Editing a nanobody against a tetratricopeptide repeat protein

Target, a tetratricopeptide repeat protein from Alphaproteobacteria: MAGRKKLDLKREHRKSTRQLAVLNRDLAAKMILLASQTGDTSPLIQAVDALQKADELFSTESTPRELVEIRQALAETLHMLGKTQDDVEALEKSIESYRSAITLASLLGDDKMRNDLKKNYAKARDLLAKKSPNVSVLGAA

Starting nanobody: DVQLQESGGGLVQAGGSLRLSCAASGSILDFFIVGWWRQAPGKEREFVARILSDGDILLADSVKGRFTISIDSAENTLALQMNRLKPEDTAVYYCFAFRRRAYWGQGTQVTVSS

Modelled complex:
């Protein structure tokens, strides 16, 4: 394939990948809203799945800011799911996603975002400690 | 996987200049973030500067107007030009790059004498 055609195909693939990542992000937002409106937590499971797909897609084809937003949303959704279902595994995954988002915000030099994420991370860590006192979580305690 | 190597550190008088370079084993333009952090003795690591893949540059307030960050795509290096150096700039300077995960160099010492 000619070099110009190969570059055009690569650009089209990146555009398609980004469009799919955005679709999954938007689906997750809709599922989170649905859970809030109905009080039913089952849509949060679908939101987590969509956010995980968006994370995979954004991590190869996106700007770092979008990836921070996805990992923040994933952490918040897993926090909500863990809280409402007494799900220790979801809280552990929430903490991991917060740590990843905090690291990325730090590399971006966004102190406000990093500090805001740390506050929410602390809430999730404290909840995990309350529900599972035998599990030690690294970080402030 | 990706290896980063800093060079250009050393001892310099206050008011002087140094230029740090960071060589990457892969293409530096493939990363979403490239940048510099520093760590002074007994202190936490401090953000210095970074460039995003879209060319957006951010410098820490403490170095604005004195430091310049750039990419030399021909040499495949990230550079930090440090002018009007102060004793408080004394630190080990680390290059970092991010794509999927962060990569760090070993660091290069910068010492600014009064």
């Amino acid at each position: 394939m000619a070099g110009r055609k190969k570059l055009d195909l690569k650009r089209e693939h990146r555009k398609s990948t980004r469009q799919l990542a955005v679709l999954n992000r938007d689906l997750a937002a809709k599922m989170i809203l649905l859970a809030s409106q109905t009080g039913d937590t089952s849509p949060l499971i679908q939101a987590v799945d969509a956010l995980q797909k968006a994370d995979e897609l954004f991590s190869t084809e996106s700007t770092p800011r979008e990836l921070v937003e996805i990992r923040q949303a994933l952490a918040e959704t897993l926090h909500m799911l863990g809280k409402t279902q007494d799900d220790v595994e979801a809280l552990e995954k929430s903490i991991e996603s917060y740590r990843s988002a905090i690291t990325l915000a730090s590399l971006l030099g966004d102190d406000k975002m990093r500090n805001d994420l740390k506050k929410n991370y602390a809430k999730a860590r404290d909840l995990l400690a309350k529900k599972s006192p035998n599990v030690s979580v690294l970080g402030a305690a | 996987d990706v290896q980063l190597q800093e060079s250009g550190g050393g001892l310099v008088q206050a008011g002087g200049s140094l230029r740090l370079s960071c060589a990457a084993s892969g293409s530096i333009l493939d990363f979403f973030i490239v940048g510099w952090w520093r760590q002074a003795p007994g202190k936490e690591r401090e953000f210095v500067a970074r460039i995003l893949s879209d060319g957006d540059i951010l410098l820490a307030d403490s170095v604005k107007g004195r430091f310049t960050i750039s990419i030399d795509s021909a040499e495949n290096t990230l550079a930090l030009q440090m002018n009007r150096l102060k004793p408080e700039d004394t630190a080990v300077y680390y290059c970092f790059a991010f794509r999927r995960r962060a990569y760090w160099g070993q660091g290069t010492q910068v010492t600014v004498s009064s």

The site spans two stretches of target helix and loop, Ser59 to Arg71 and Leu104 to Asp110. Initially, the binder's Phe32 and Ile33 (CDR1) meet target Pro64, while Ile33, Phe96 and Phe98 (both CDR3) and framework Trp104 surround target Leu107. CDR2 lies against target Leu108 and Gly109. Numbering is sequential along each chain, rather than by an antibody scheme.

All structures and binding outcomes here are computed, not measured. Each design edits the binder and is compared with the baseline, the best design so far.

1. Leu52 to Pro, Phe96 to Met and Arg100 to Lys together are strongly disfavored by the calculation. Leu52 had rested on target Leu108 and Phe96 on target Leu107, but the variant has no reliable pose. Proline may distort CDR2, and methionine lacks a flat packing face, though the edits cannot be judged separately.

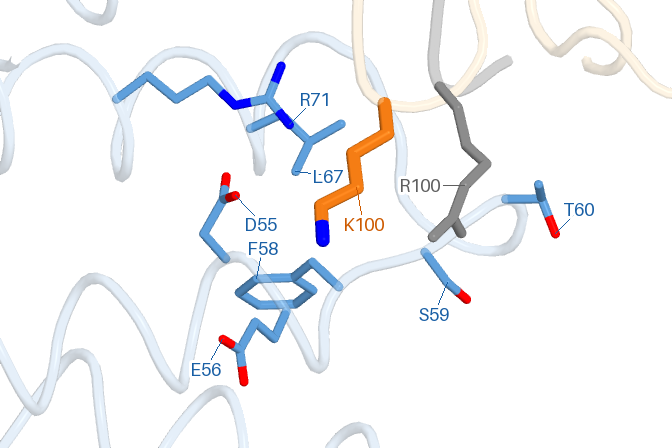
Arg100 to Lys near target Glu56, Ser59, Thr60 and Arg71, with the old side chain gray, the new one orange and target residues blue. Here and below, any dashes link polar atoms that lie close in one sampled model; the description keeps to bonds found in a majority of the models.

2. Phe32 to Leu gives higher predicted affinity and becomes the baseline. The ring touched target Ser59, Thr60 and Pro64; leucine keeps only Thr60, while the backbone of binder Arg100 gains a hydrogen bond to target Arg71. The smaller side chain may let the neighboring loops settle better.

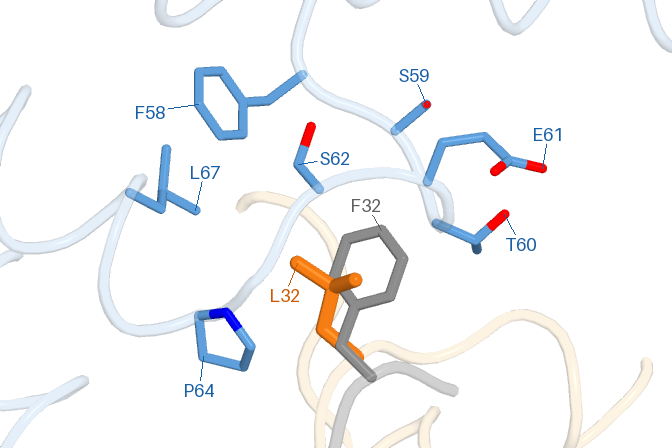
Phe32 to Leu beside target Ser59, Thr60 and Pro64.

3. Phe96 to Tyr is predicted to be harmless but no improvement, and is not kept. The ring still packs against target Leu107, and the new hydroxyl bonds to that residue's backbone. The bond may only repay the cost of taking the hydroxyl out of water.

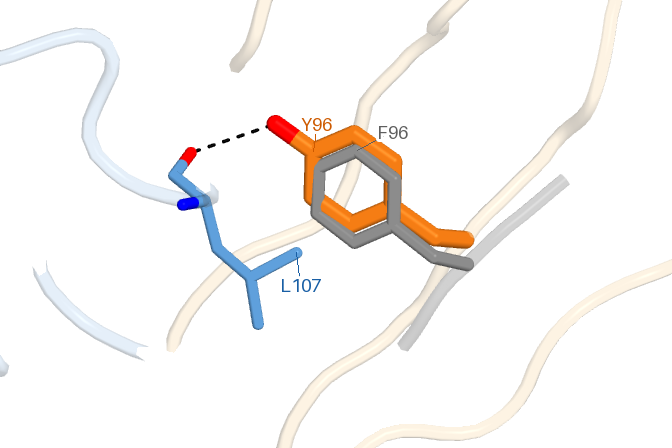
Phe96 to Tyr beside target Leu107.

4. Arg100 to Trp comes out far behind in the prediction. The baseline's bond from this CDR3 position to target Arg71 uses the binder's backbone, so it does not explain the need for a particular side chain. No trustworthy pose emerges; perhaps a rigid, bulky ring suits this polar edge poorly.

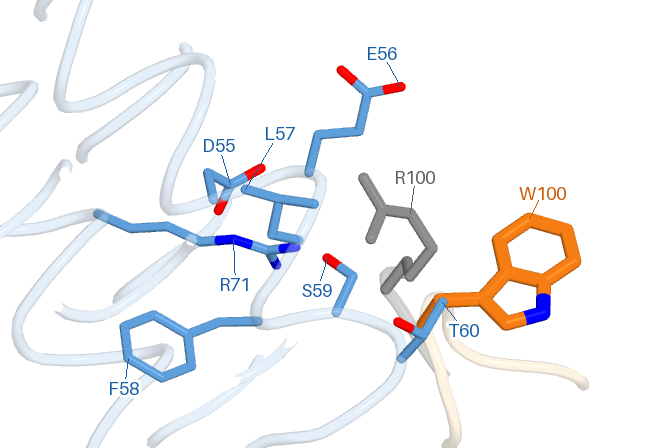
Arg100 to Trp near target Glu56, Ser59, Thr60 and Arg71.

5. With Leu32 to Ile and Phe96 to Met, predicted affinity is much lower. The original residues lay against target Thr60 and Leu107, respectively, and the model cannot place the variant with confidence. Both replacements are hydrophobic, suggesting that shape matters too, though either could be responsible.

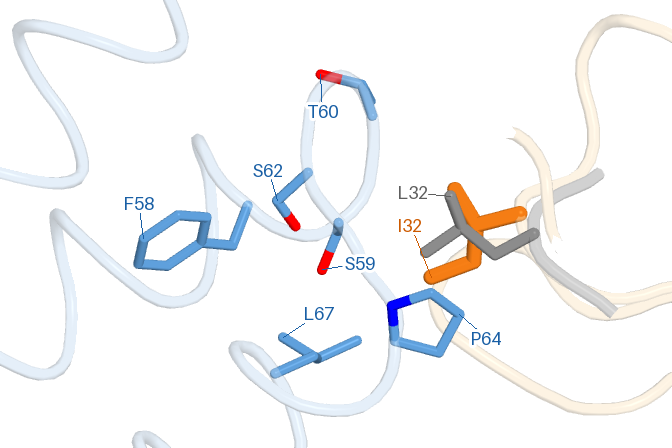
Leu32 to Ile near target Ser59, Thr60 and Pro64.

6. Leu32 to Asn, Arg50 to Lys and Phe96 to Arg are computed to be highly unfavorable as a set, leaving no dependable pose. Arg50, in CDR2, had donated a hydrogen bond to the backbone of target Leu108, which the shorter lysine might miss. The other edits make nonpolar side chains polar, one putting a charge beside target Leu107.

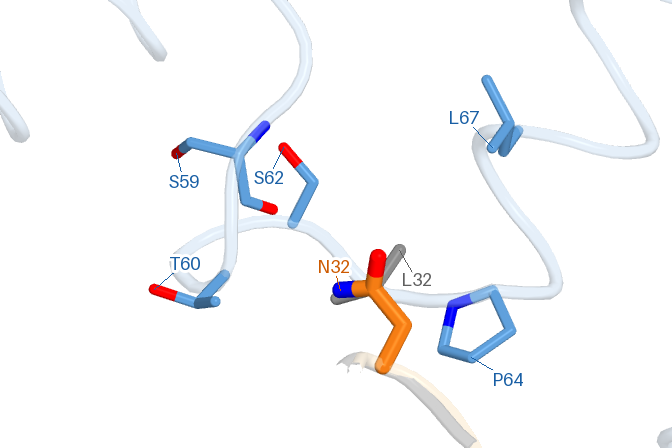
Leu32 to Asn, laid onto the earlier design's pose, near target Thr60 and Pro64.

7. Ser53 to Asn, Phe96 to Tyr and Phe98 to Tyr are favored by the calculation, and all enter the baseline. In CDR2, Ser53 only grazed target Thr60, whereas Asn53 bonds to the backbone of target Ser62. Tyr96 again bonds to the backbone of target Leu107. Tyr98 keeps the packing on target Leu104 and Leu107, gives up Leu67 and bonds to Arg71, which loses its bond to binder Arg100. Since Tyr96 alone was neutral, the gain probably involves Asn53, Tyr98 or both.

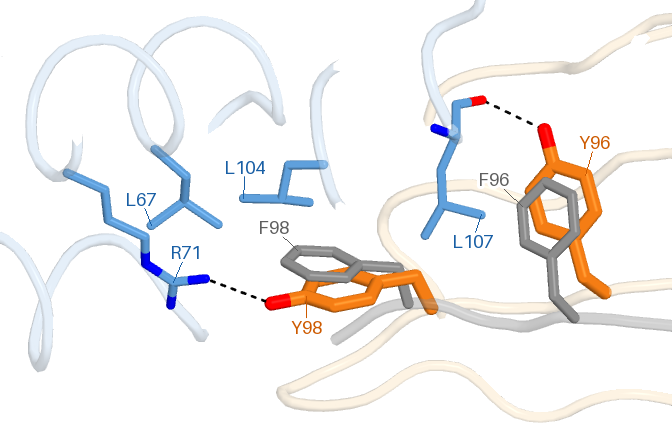
Phe98 to Tyr and Phe96 to Tyr with target Leu67, Arg71, Leu104 and Leu107.

8. Arg50 to Gly, Asn53 to Val and Ala102 to Asp are together predicted to be very harmful. The pose is uncertain, but glycine and valine cannot make the side-chain bonds that held the target backbone at Leu108 and Ser62. Aspartate also adds a charge in CDR3, where alanine brushed target Leu107. Any of these could contribute.

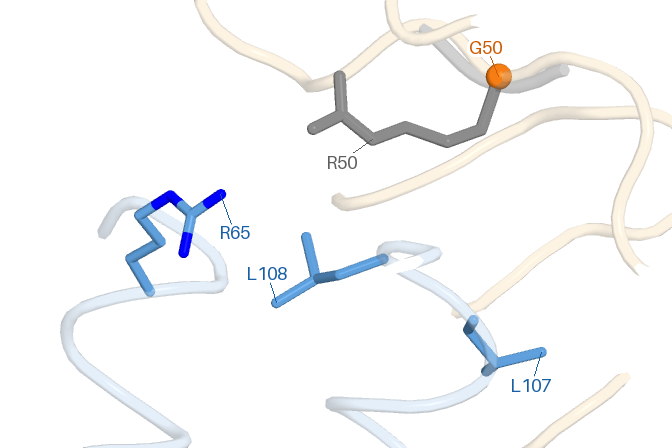
Arg50 to Gly, laid onto the earlier design's pose, near target Arg65, Leu107 and Leu108.

9. Tyr98 to Asp sharply lowers predicted affinity, and no convincing pose remains. Aspartate could in principle pair with target Arg71, but it is short and has no ring to cover target Leu104 and Leu107. That hydrophobic packing, shared by phenylalanine and tyrosine, appears to be the position's main job.

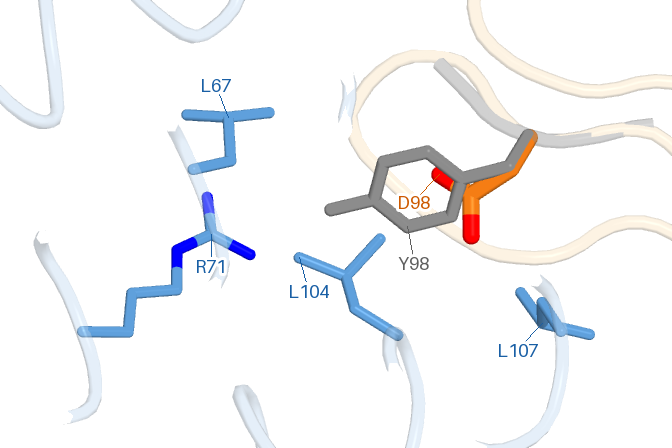
Tyr98 to Asp, laid onto the earlier design's pose, near target Arg71, Leu104 and Leu107.

10. Asn53 to His with Tyr98 to Glu falls far behind in the prediction, without a credible pose. Glutamate reaches farther than aspartate but still puts a charge where a ring met the target's leucines. Histidine may also disturb the bond to target Ser62, so the cause is unresolved.

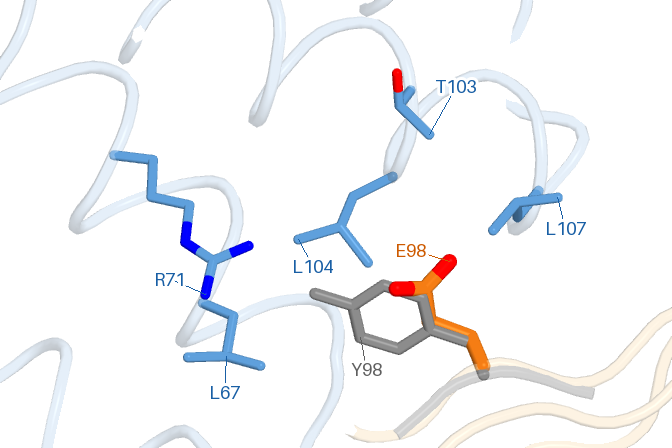
Tyr98 to Glu, laid onto the earlier design's pose, near target Arg71, Leu104 and Leu107.

11. The calculation heavily disfavors Ile33 to Gln combined with Arg100 to Lys, and gives no firm pose. Ile33 bridged target Pro64, Leu107 and Leu108, a nonpolar surface ill suited to an amide. Arg100 only skimmed target Ser59 and Thr60, but its sensitivity in design 4 means the lysine cannot be assumed harmless.

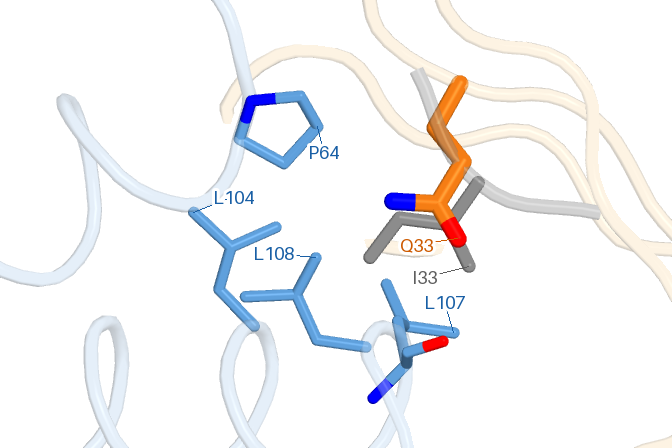
Ile33 to Gln among target Pro64, Leu107 and Leu108.

12. Leu32 to Glu, Tyr96 to Val and Ala102 to Thr are computed to be markedly unfavorable. Glu32 packs against target Pro64, which Leu32 touched lightly, and Thr102 meets target Thr103 and Leu107. Val96 still contacts target Leu107 but loses the backbone bond, and binder Trp37 replaces Trp104 against that leucine. The lost ring or the new charge may outweigh the added contacts.

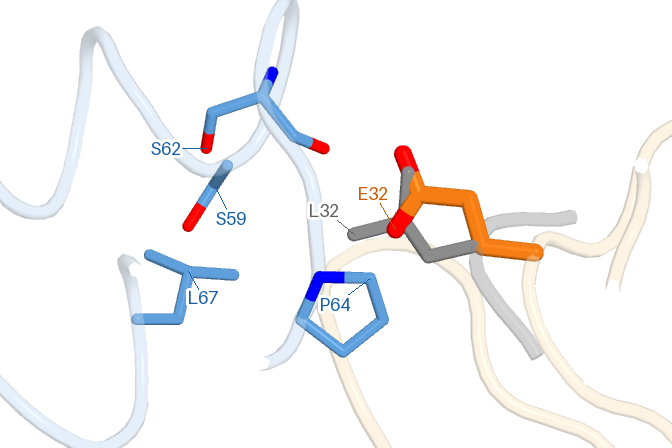
Leu32 to Glu near target Ser59, Ser62, Pro64 and Leu67.

13. Leu52 to Thr and Leu58 to Lys, both in CDR2, come out ahead in the prediction and are carried forward. Thr52 keeps the contact with target Pro64 but releases Leu108, Lys58 lies on target Gly109 as leucine did, and binder Asp54 now touches target Thr63. A smaller residue 52 may let the loop approach, or lysine may suit the acidic target Asp110 nearby, although no salt bridge appears.

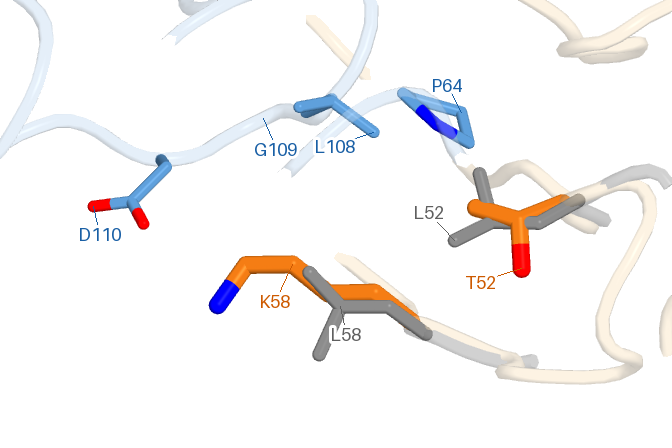
Leu52 to Thr and Leu58 to Lys with target Pro64, Leu108, Gly109 and Asp110.

14. Lys58 to Arg leaves predicted affinity about the same, so lysine stays. Arginine retains the packing on target Gly109, bonds to its backbone and forms a salt bridge with target Asp110. Such bonds may be worth little where water competes for them.

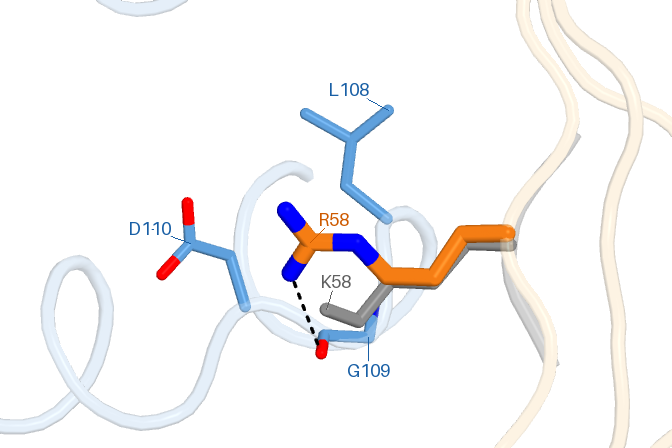
Lys58 to Arg beside target Gly109 and Asp110.

15. Arg50 to Leu is predicted to be severely harmful. Leucine still packs against target Leu108 but cannot bond to its backbone. Binder Phe47 also loses that leucine, while binder Ala102 gains target Leu107. This single edit suggests that arginine's hydrogen bond matters in a way packing cannot replace.

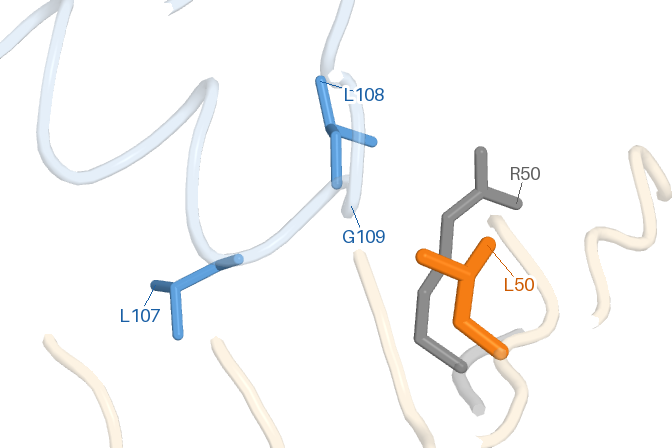
Arg50 to Leu near target Leu107, Leu108 and Gly109.

The best overall is design 13, with a confidently modelled interface and predicted binding far better than the start. It carries Phe32 to Leu, Leu52 to Thr, Ser53 to Asn, Leu58 to Lys, Phe96 to Tyr and Phe98 to Tyr.

Final nanobody: DVQLQESGGGLVQAGGSLRLSCAASGSILDFLIVGWWRQAPGKEREFVARITNDGDIKLADSVKGRFTISIDSAENTLALQMNRLKPEDTAVYYCYAYRRRAYWGQGTQVTVSS

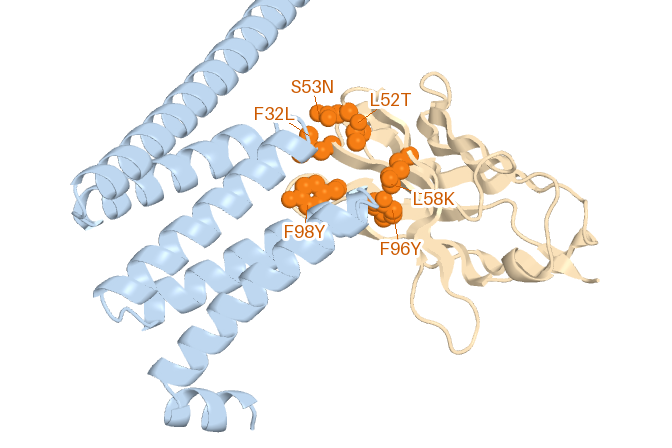
The whole final complex, with the target pale blue, the binder pale orange and side chains that differ from the start as orange spheres.

The predictions favor a binder that covers the target's Pro64, Leu104, Leu107 and Leu108 with hydrophobic side chains: Ile33, aromatic rings at 96 and 98, and framework Phe47 and Trp104. Around that core, they favor Arg50 bonding to the target backbone at Leu108 and leucine over phenylalanine at 32. Asn53 (bonding to target Ser62), Tyr98 (bonding to target Arg71), Thr52 and Lys58 belong to favored combinations, though none is tested alone. Arginine serves about as well as lysine at 58.

The clearest things to avoid in the predictions are leucine at 50, aspartate at 98 and tryptophan in place of Arg100, which finally bonds to target Ser59. Nonaromatic residues at 96, glutamine at 33 and glutamate at 98 are also suspect, but appear only alongside other edits.